# Mutating a minibinder against a Methanocella cofactor biosynthesis protein

The most distinctive residue at this site is a methionine, a flexible, greasy side chain in a loop just past a helix bearing acidic residues. It belongs to a dinitrogenase iron-molybdenum cofactor biosynthesis domain-containing protein from Methanocella, and the sequence used here may be a single domain of that protein.

Target sequence: MKIGVPIVAPNGMASEVNDHFGMSEYFAILDVEGDSVKGLEVIRDSPSLKEHKTPAQLLAEHGVEVVLAGGIGPHMIEELLDRGIKIFRGAAGTVEQAFEDYKAGMLSRAKSI

Starting minibinder, 69 residues: HIRRYPLSPSMTNAELARAFAAIARRIPASHQAALRRAYRQFRRERRRRPGEPLTLLYDPETGEFRVRP

Predicted structure:
């Protein structure tokens, strides 16, 4: 399973969650097996006119199934949900902390409407 | 009636999340959103007052949680 997290700057599992999903330049993608992170990839959401990709398109192309977000607006929630990506809000601190909170059920599931 | 959960200031963030998960299993589903809000408040207070003990208070009749020094 692949989990996407908006981050301020790359720093592995210690990367800080970016509270502004739609403005995030970087995303950490966790490769999760069971309860363990097996790998971490960082992708950059460069504002390239040639690509014209939204963050939701970019994350879907990388096989992301779950997003852990701090703040996220309703427009971006809809785009992620339309692609079958589950969203959990309330992520804060590091990527490691966000993943622990996700496993503990302490993040709130976002739903449309 | 009020339940008290004294939580050690030496808990790691992972241990704190697991402690709250254990509480979540023992309360009605309708009260769990309030627990998640209290968890976020607890983490904020812990950052503001590092090393100080905090207690989570729970009223099972109302479903309310409070964070107390």
């Amino acid at each position: 399973m692949k989990i996407g997290v908006p981050i301020v700057a790359p720093n592995g599992m210690a990367s800080e969650v970016n509270d502004h999903f739609g403005m995030s330049e970087y995303f950490a993608i966790l490769d999760v097996e069971g309860d363990s992170v097996k790998g971490l990839e960082v992708i950059r959401d460069s504002p390239s006119l040639k690509e014209h990709k939204t963050p939701a398109q970019l994350l879907a192309e990388h096989g992301v199934e779950v997003v852990l977000a701090g703040g996220i607006g309703p427009h971006m929630i809809e785009e992620l949900l339309d692609r079958g990506i589950k969203i959990f809000r309330g992520a804060a601190g590091t990527v490691e902390q966000a993943f622990e909170d996700y496993k503990a059920g302490m993040l709130s599931r976002a739903k449309s409407i | 009636h009020i339940r008290r959960y004294p939580l050690s200031p030496s808990m790691t963030n992972a241990e704190l999340a697991r402690a709250f998960a254990a509480i979540a299993r023992r309360i009605p589903a309708s009260h769990q959103a309030a627990l998640r809000r209290a968890y976020r408040q607890f983490r904020r207070e812990r950052r503001r007052r590092p090393g100080e003990p905090l207690t989570l208070l729970y009223d099972p009749e109302t479903g309310e949680f409070r964070v107390r020094p």

All structures and binding effects below are computed, and none has been measured. Each mutant is built on the running best and compared with it. Mutations are always in the binder, and target residues are marked as such.

## R36S

The starting design cannot be placed on the target with confidence, so R36, in helix 2, has no contacts I can assign. Replacing it with serine makes the binder less sticky in the prediction. The mutant's placement is just as uncertain, leaving no structural explanation, and the starting design remains the running best.

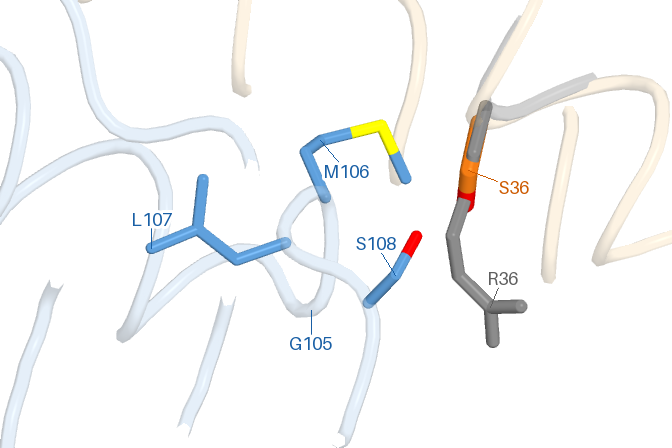
R36S near target G105, M106, L107 and S108, with the old side chain gray, the new one orange and target residues blue. Only one of the repeated predictions is pictured each time, with dashes for its possible hydrogen bonds; some don't hold up in repeat predictions, and the text doesn't count them.

## A24E

This mutation puts a negative charge on helix 1, in place of an alanine with no known partner. The predicted outcome is a loss of binding. Neither version docks reliably, so contacts cannot tell us why, and A24 stays.

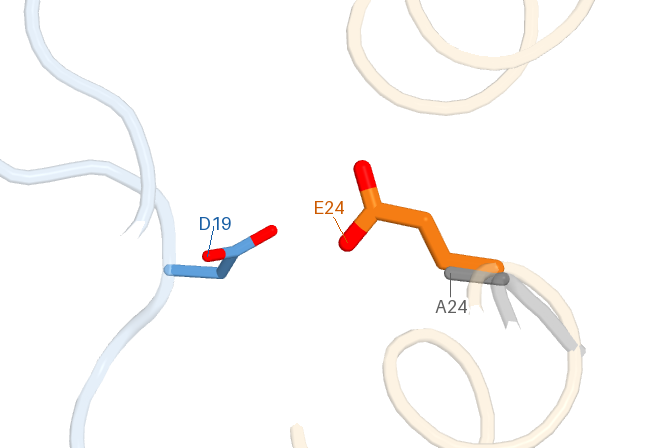
A24E and target D19, with the old binder laid onto the new pose.

## A14M

A14, also in helix 1 and without assignable contacts, becomes a much longer methionine. With A14M, the binder is expected to bind about as before. The extra hydrophobic surface does not settle the pose, and the mutation is not kept.

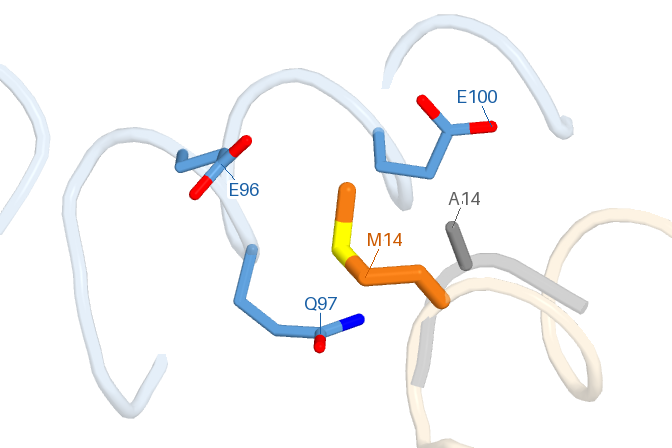
A14M with target E96, Q97 and E100.

## N13D

N13, whose partners are likewise unresolved, sits near the start of helix 1, and aspartate keeps its shape while adding a charge. With N13D, predicted affinity falls. Repulsion from the target's acidic residues is conceivable, but that is a guess without a trustworthy pose.

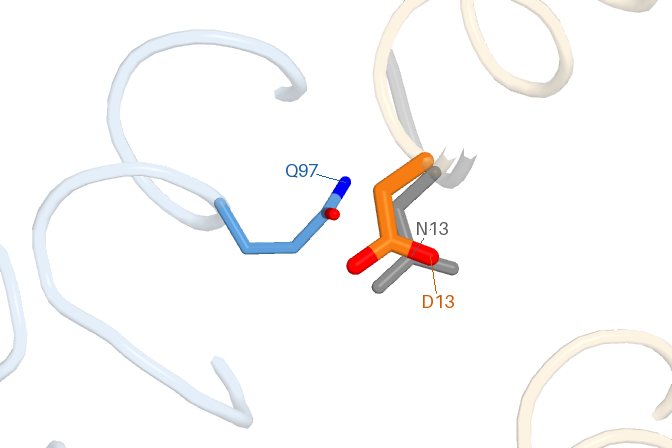
N13D with target Q97.

## R40A

Here a helix 2 arginine, again with no defined contacts, is cut back to alanine. Modelled binding deteriorates against the running best. The binding mode is still unclear, so I cannot say whether the charge or the length is what is missed.

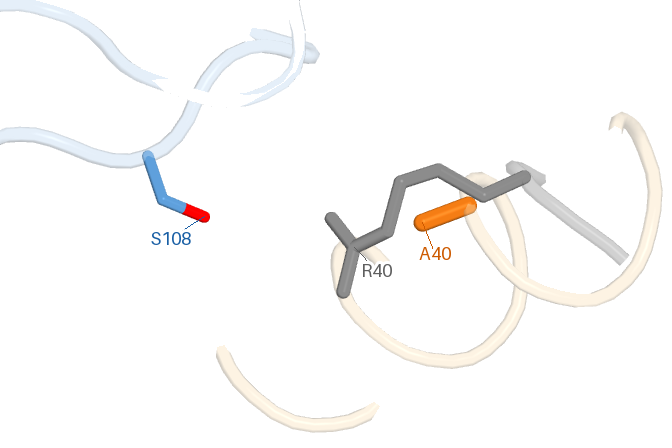
R40A with target S108.

## F20V

F20V trades an aromatic ring in helix 1, not yet placed against the target, for a small branched side chain. This leaves the binder less sticky in the model. No dependable pose emerges, though valine's smaller surface and poor fit to helices could both contribute.

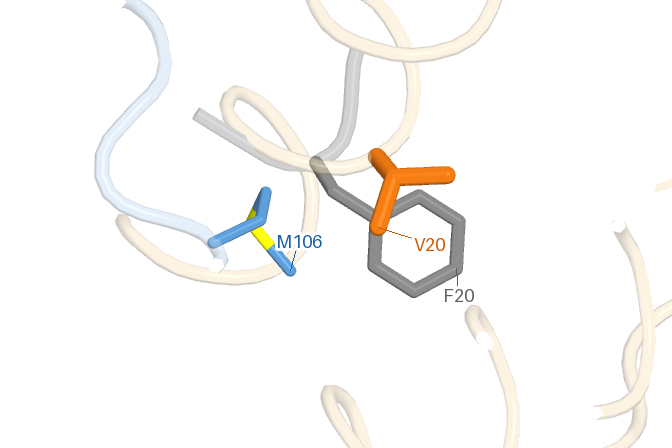
F20V with target M106.

## A21G

Still on the starting design, with its contacts undefined, A21G removes a methyl group from helix 1. The computed outcome is a gain in binding.

There is now a credible pose, in which G21 grazes target A104 and M106. Glycine usually destabilizes a helix, so my inference is that the freed space repays that cost by letting helix 1 approach the target. A21G is carried forward.

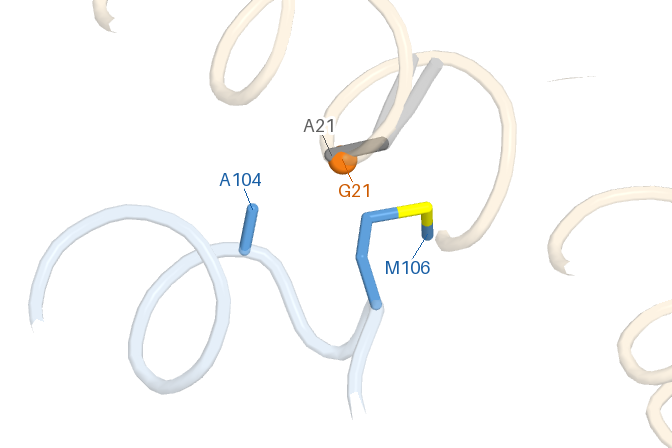
A21G with target A104 and M106.

## N13H

In the new running best, N13 only brushes target Q97. With histidine in its place, the binder is predicted to bind far more avidly.

H13 rests against target Q97 and hydrogen bonds to its backbone, as well as to target D101. Elsewhere, binder R36 gains a hydrogen bond to the backbone of target G105, while binder R18 loses its salt bridge to target E100. The imidazole probably suits this spot because it combines a flat packing face with nitrogens that can hydrogen bond. The running best becomes N13H/A21G.

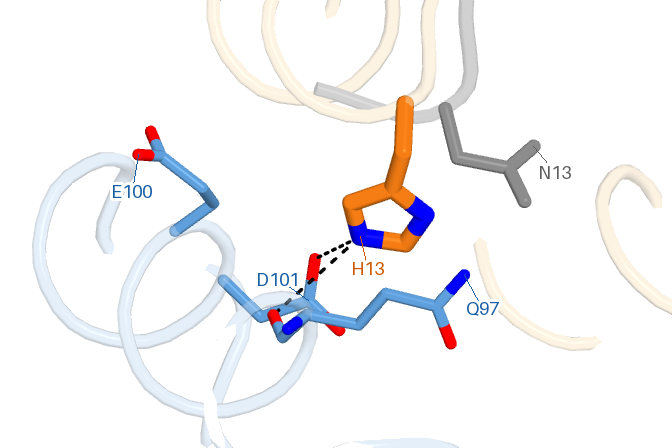
N13H with target Q97, E100 and D101.

## H13D

Aspartate now replaces the histidine that engages target Q97 and D101. With H13D, computed affinity falls steeply.

D13 makes only glancing contact with target Q97, and the bond from binder R36 to target G105 goes too. Besides removing the ring, this puts a carboxylate near target E100 and D101, which likely repel it. That would also fit the earlier N13D result.

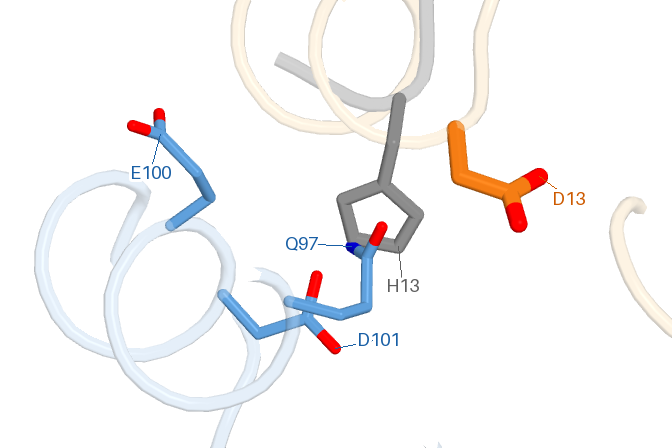
H13D with target Q97, E100 and D101.

## R36Y

R36 lies against target M106 and hydrogen bonds to the backbone of target G105. With tyrosine there, predicted binding weakens relative to the running best.

Y36 keeps the methionine contact but not the hydrogen bond. Arginine's flexible stem and hydrogen-donating tip seem to reach the loop backbone in a way a rigid ring cannot.

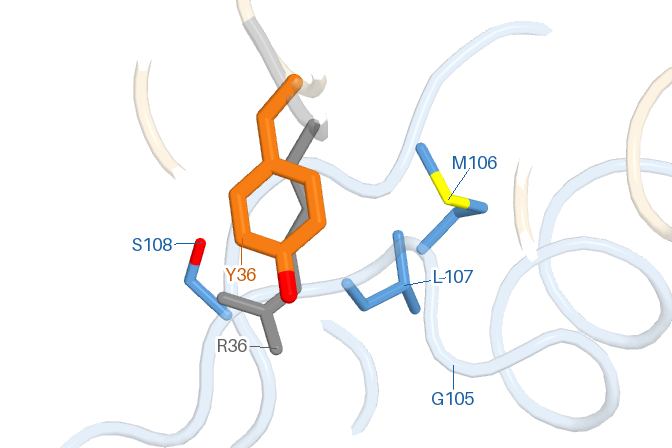
R36Y with target G105, M106, L107 and S108.

## R40Y

R40 just skims target S108. Changing it to tyrosine makes the modelled binder much less sticky.

Yet Y40 forms new hydrogen bonds to target D101 and the backbone of target G90, so the contacts do not explain the result. Added hydrogen bonds need not add up to a better interface. With alanine also unfavorable here, R40 stays.

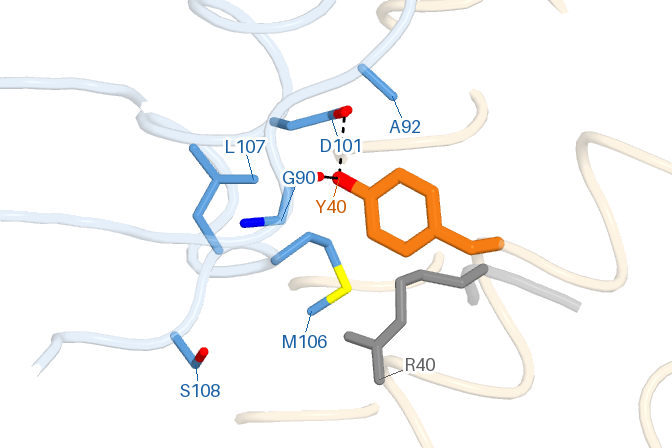
R40Y with target G90, A92, D101, M106, L107 and S108.

## A33E

A33, in helix 2, has no lasting contact with the target and is swapped for glutamate. The result is a predicted gain in binding.

E33 hydrogen bonds to target S108, and binder R36 now leans on that serine too. The longer side chain appears to extend the interface along the loop, and it might also steady R36, a helical turn away. The running best is now N13H/A21G/A33E.

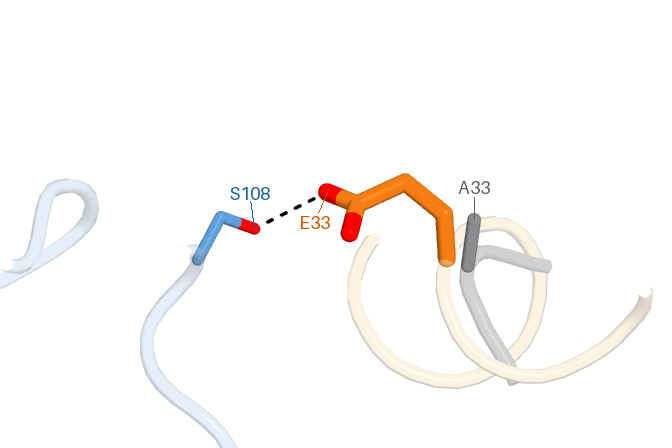
A33E with target S108.

## L7F

L7F enlarges a strand 1 residue that makes no persistent target contact. The binder is expected to hold the target much as before. F7 does not engage the target either, which probably explains the indifference, and leucine is retained.

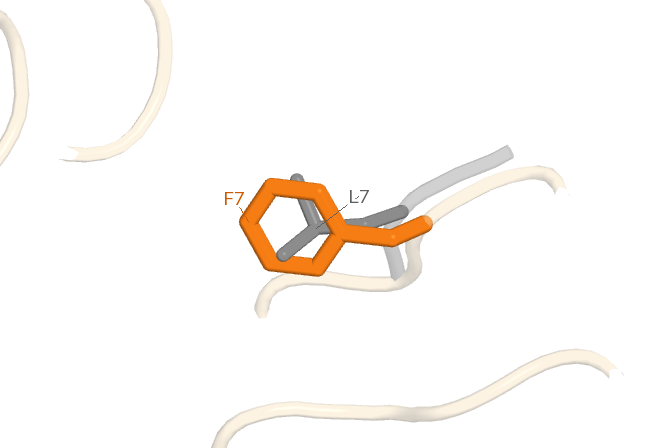
L7F, with no target residue near enough to draw.

## Q32R

Q32 is in helix 2 but has no stable partner on the target. With arginine there, predicted affinity stays about where it was. R32 finds no partner either, suggesting that positive charge does little unless it reaches something. The mutation is dropped.

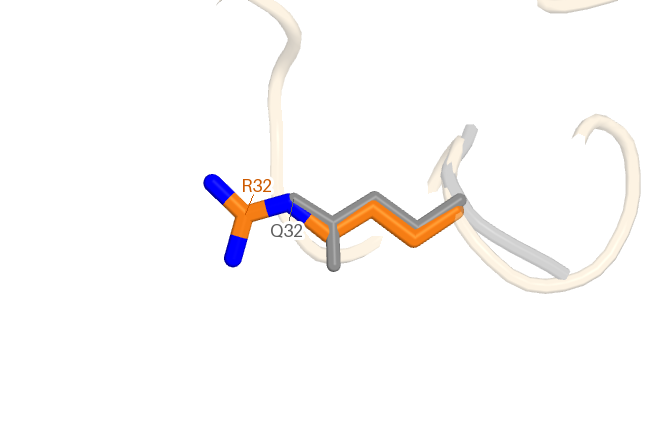
Q32R, with no target residue within drawing range.

## F20L

F20 packs against target M106, and leucine keeps the position hydrophobic without the ring. Computed binding deteriorates versus the running best.

L20 still touches target M106, binder L35 joins it there, and binder R40 gains a hydrogen bond to target S108. These contacts do not account for the loss. Since valine also fares worse, I suspect the methionine prefers a broad aromatic face, a common partner for its sulfur.

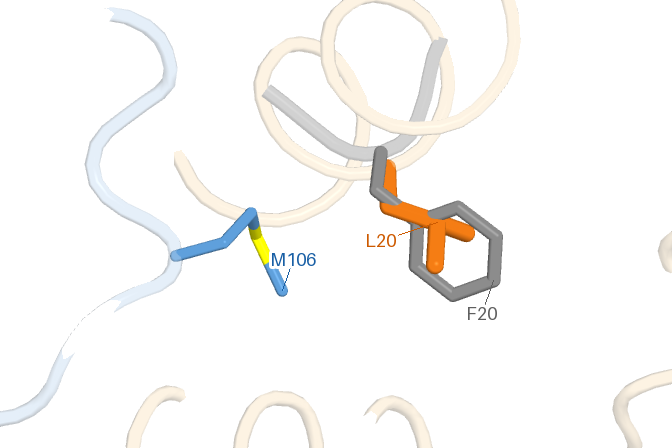
F20L with target M106.

## Y39Q

Y39, in helix 2, hydrogen bonds to target D101 and nestles against both that residue and target M106. Substituting glutamine leaves the binder far less sticky in the prediction.

The mutant no longer has a reliable placement at all. Glutamine can hydrogen bond, but presumably lacks the reach and flat surface needed to span the aspartate and the methionine.

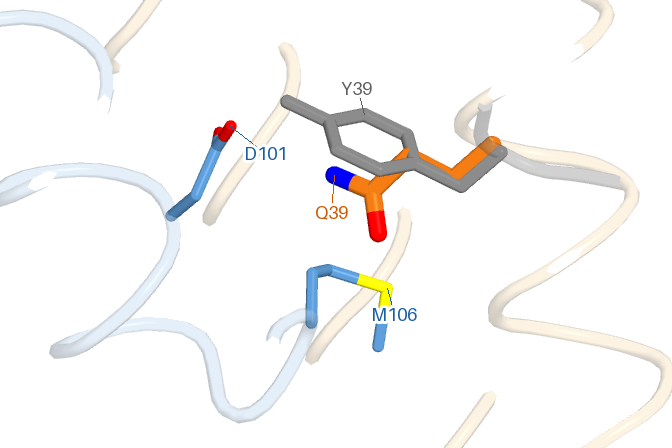
Y39Q laid onto the earlier design's pose, with target D101 and M106.

## A17V

A17, in helix 1, lightly touches target E100, D101, A104 and M106, and valine adds bulk there. The modelled outcome is a large loss of binding.

V17 keeps those faint contacts except the one with target M106. Binder H13 loses its bond to the target Q97 backbone and binder A14 comes off target E100, although binder R40 gains a hydrogen bond to target S108. Valine probably wedges helix 1 away from the surface.

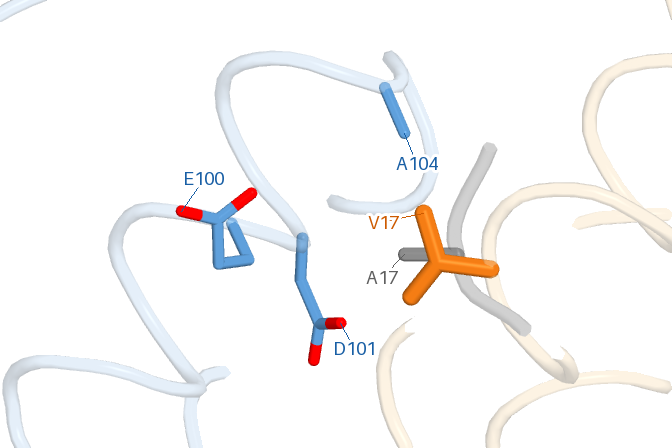
A17V with target E100, D101 and A104.

## Y39H

This time the tyrosine bridging target D101 and M106 becomes a smaller aromatic, histidine. The binder is predicted to bind much less avidly.

H39 still meets target M106 but loses its hold on target D101. Read alongside Y39Q, this suggests the position needs both a ring and a hydrogen bond donor at tyrosine's full length.

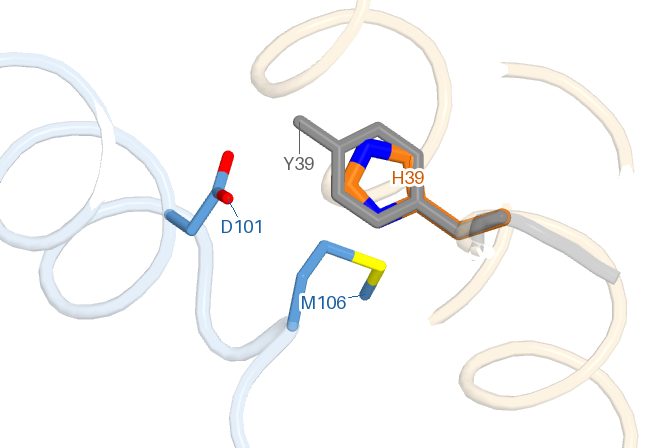
Y39H with target D101 and M106.

## R36L

Leucine replaces R36, which in the running best contacts target M106 and S108 and bonds to the backbone of target G105. Predicted affinity falls.

L36 retains only the methionine contact, and binder E33 loses its hydrogen bond to target S108. As with tyrosine, packing alone seems insufficient, and the arginine may also help position E33.

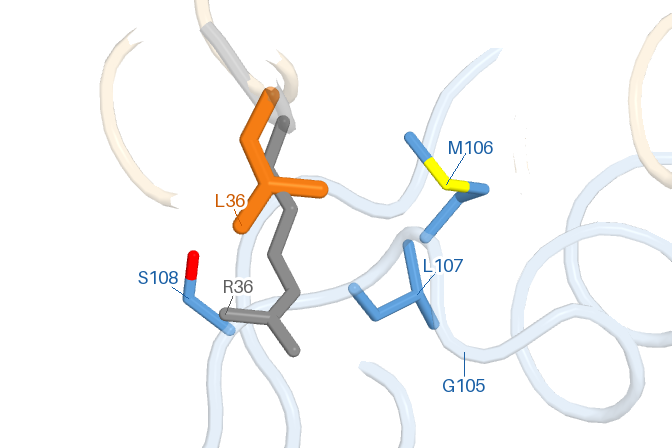
R36L with target G105, M106, L107 and S108.

## The resulting design: N13H/A21G/A33E

The best design overall carries N13H/A21G/A33E. It is predicted to bind far better than the starting design, with a confidently modelled interface.

Final sequence: HIRRYPLSPSMTHAELARAFGAIARRIPASHQEALRRAYRQFRRERRRRPGEPLTLLYDPETGEFRVRP

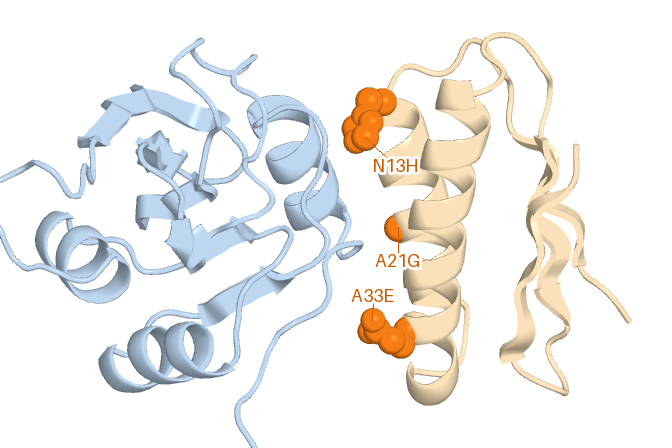
The final complex, with the target pale blue, the binder pale orange and side chains that differ from the start as orange spheres.

## What this target wants

The predictions favor a binder that surrounds target D101 with polar partners while covering target M106. Binder H13 and Y39 hydrogen bond to the aspartate, and binder R43, never mutated here, adds a salt bridge. H13 also holds target Q97, while the binder's F20, Y39 and R36 pack around the methionine. Along the loop, the models prefer arginine at binder position 36 for the backbone of target G105, and glutamate at 33 for target S108.

Where helix 1 runs close to the target, small side chains are favored: alanine at 17 and glycine at 21. Binder A14 rests on target E100, and methionine there makes no real difference in the starting design. Nor do the changes tried at 7 and 32, off the interface.

The predictions argue against acidic residues at 13 or 24, extra bulk at 17, smaller aliphatic residues at 20 and shorter substitutes for Y39. They also favor keeping both R36 and R40, even though the contacts leave R40's contribution unexplained.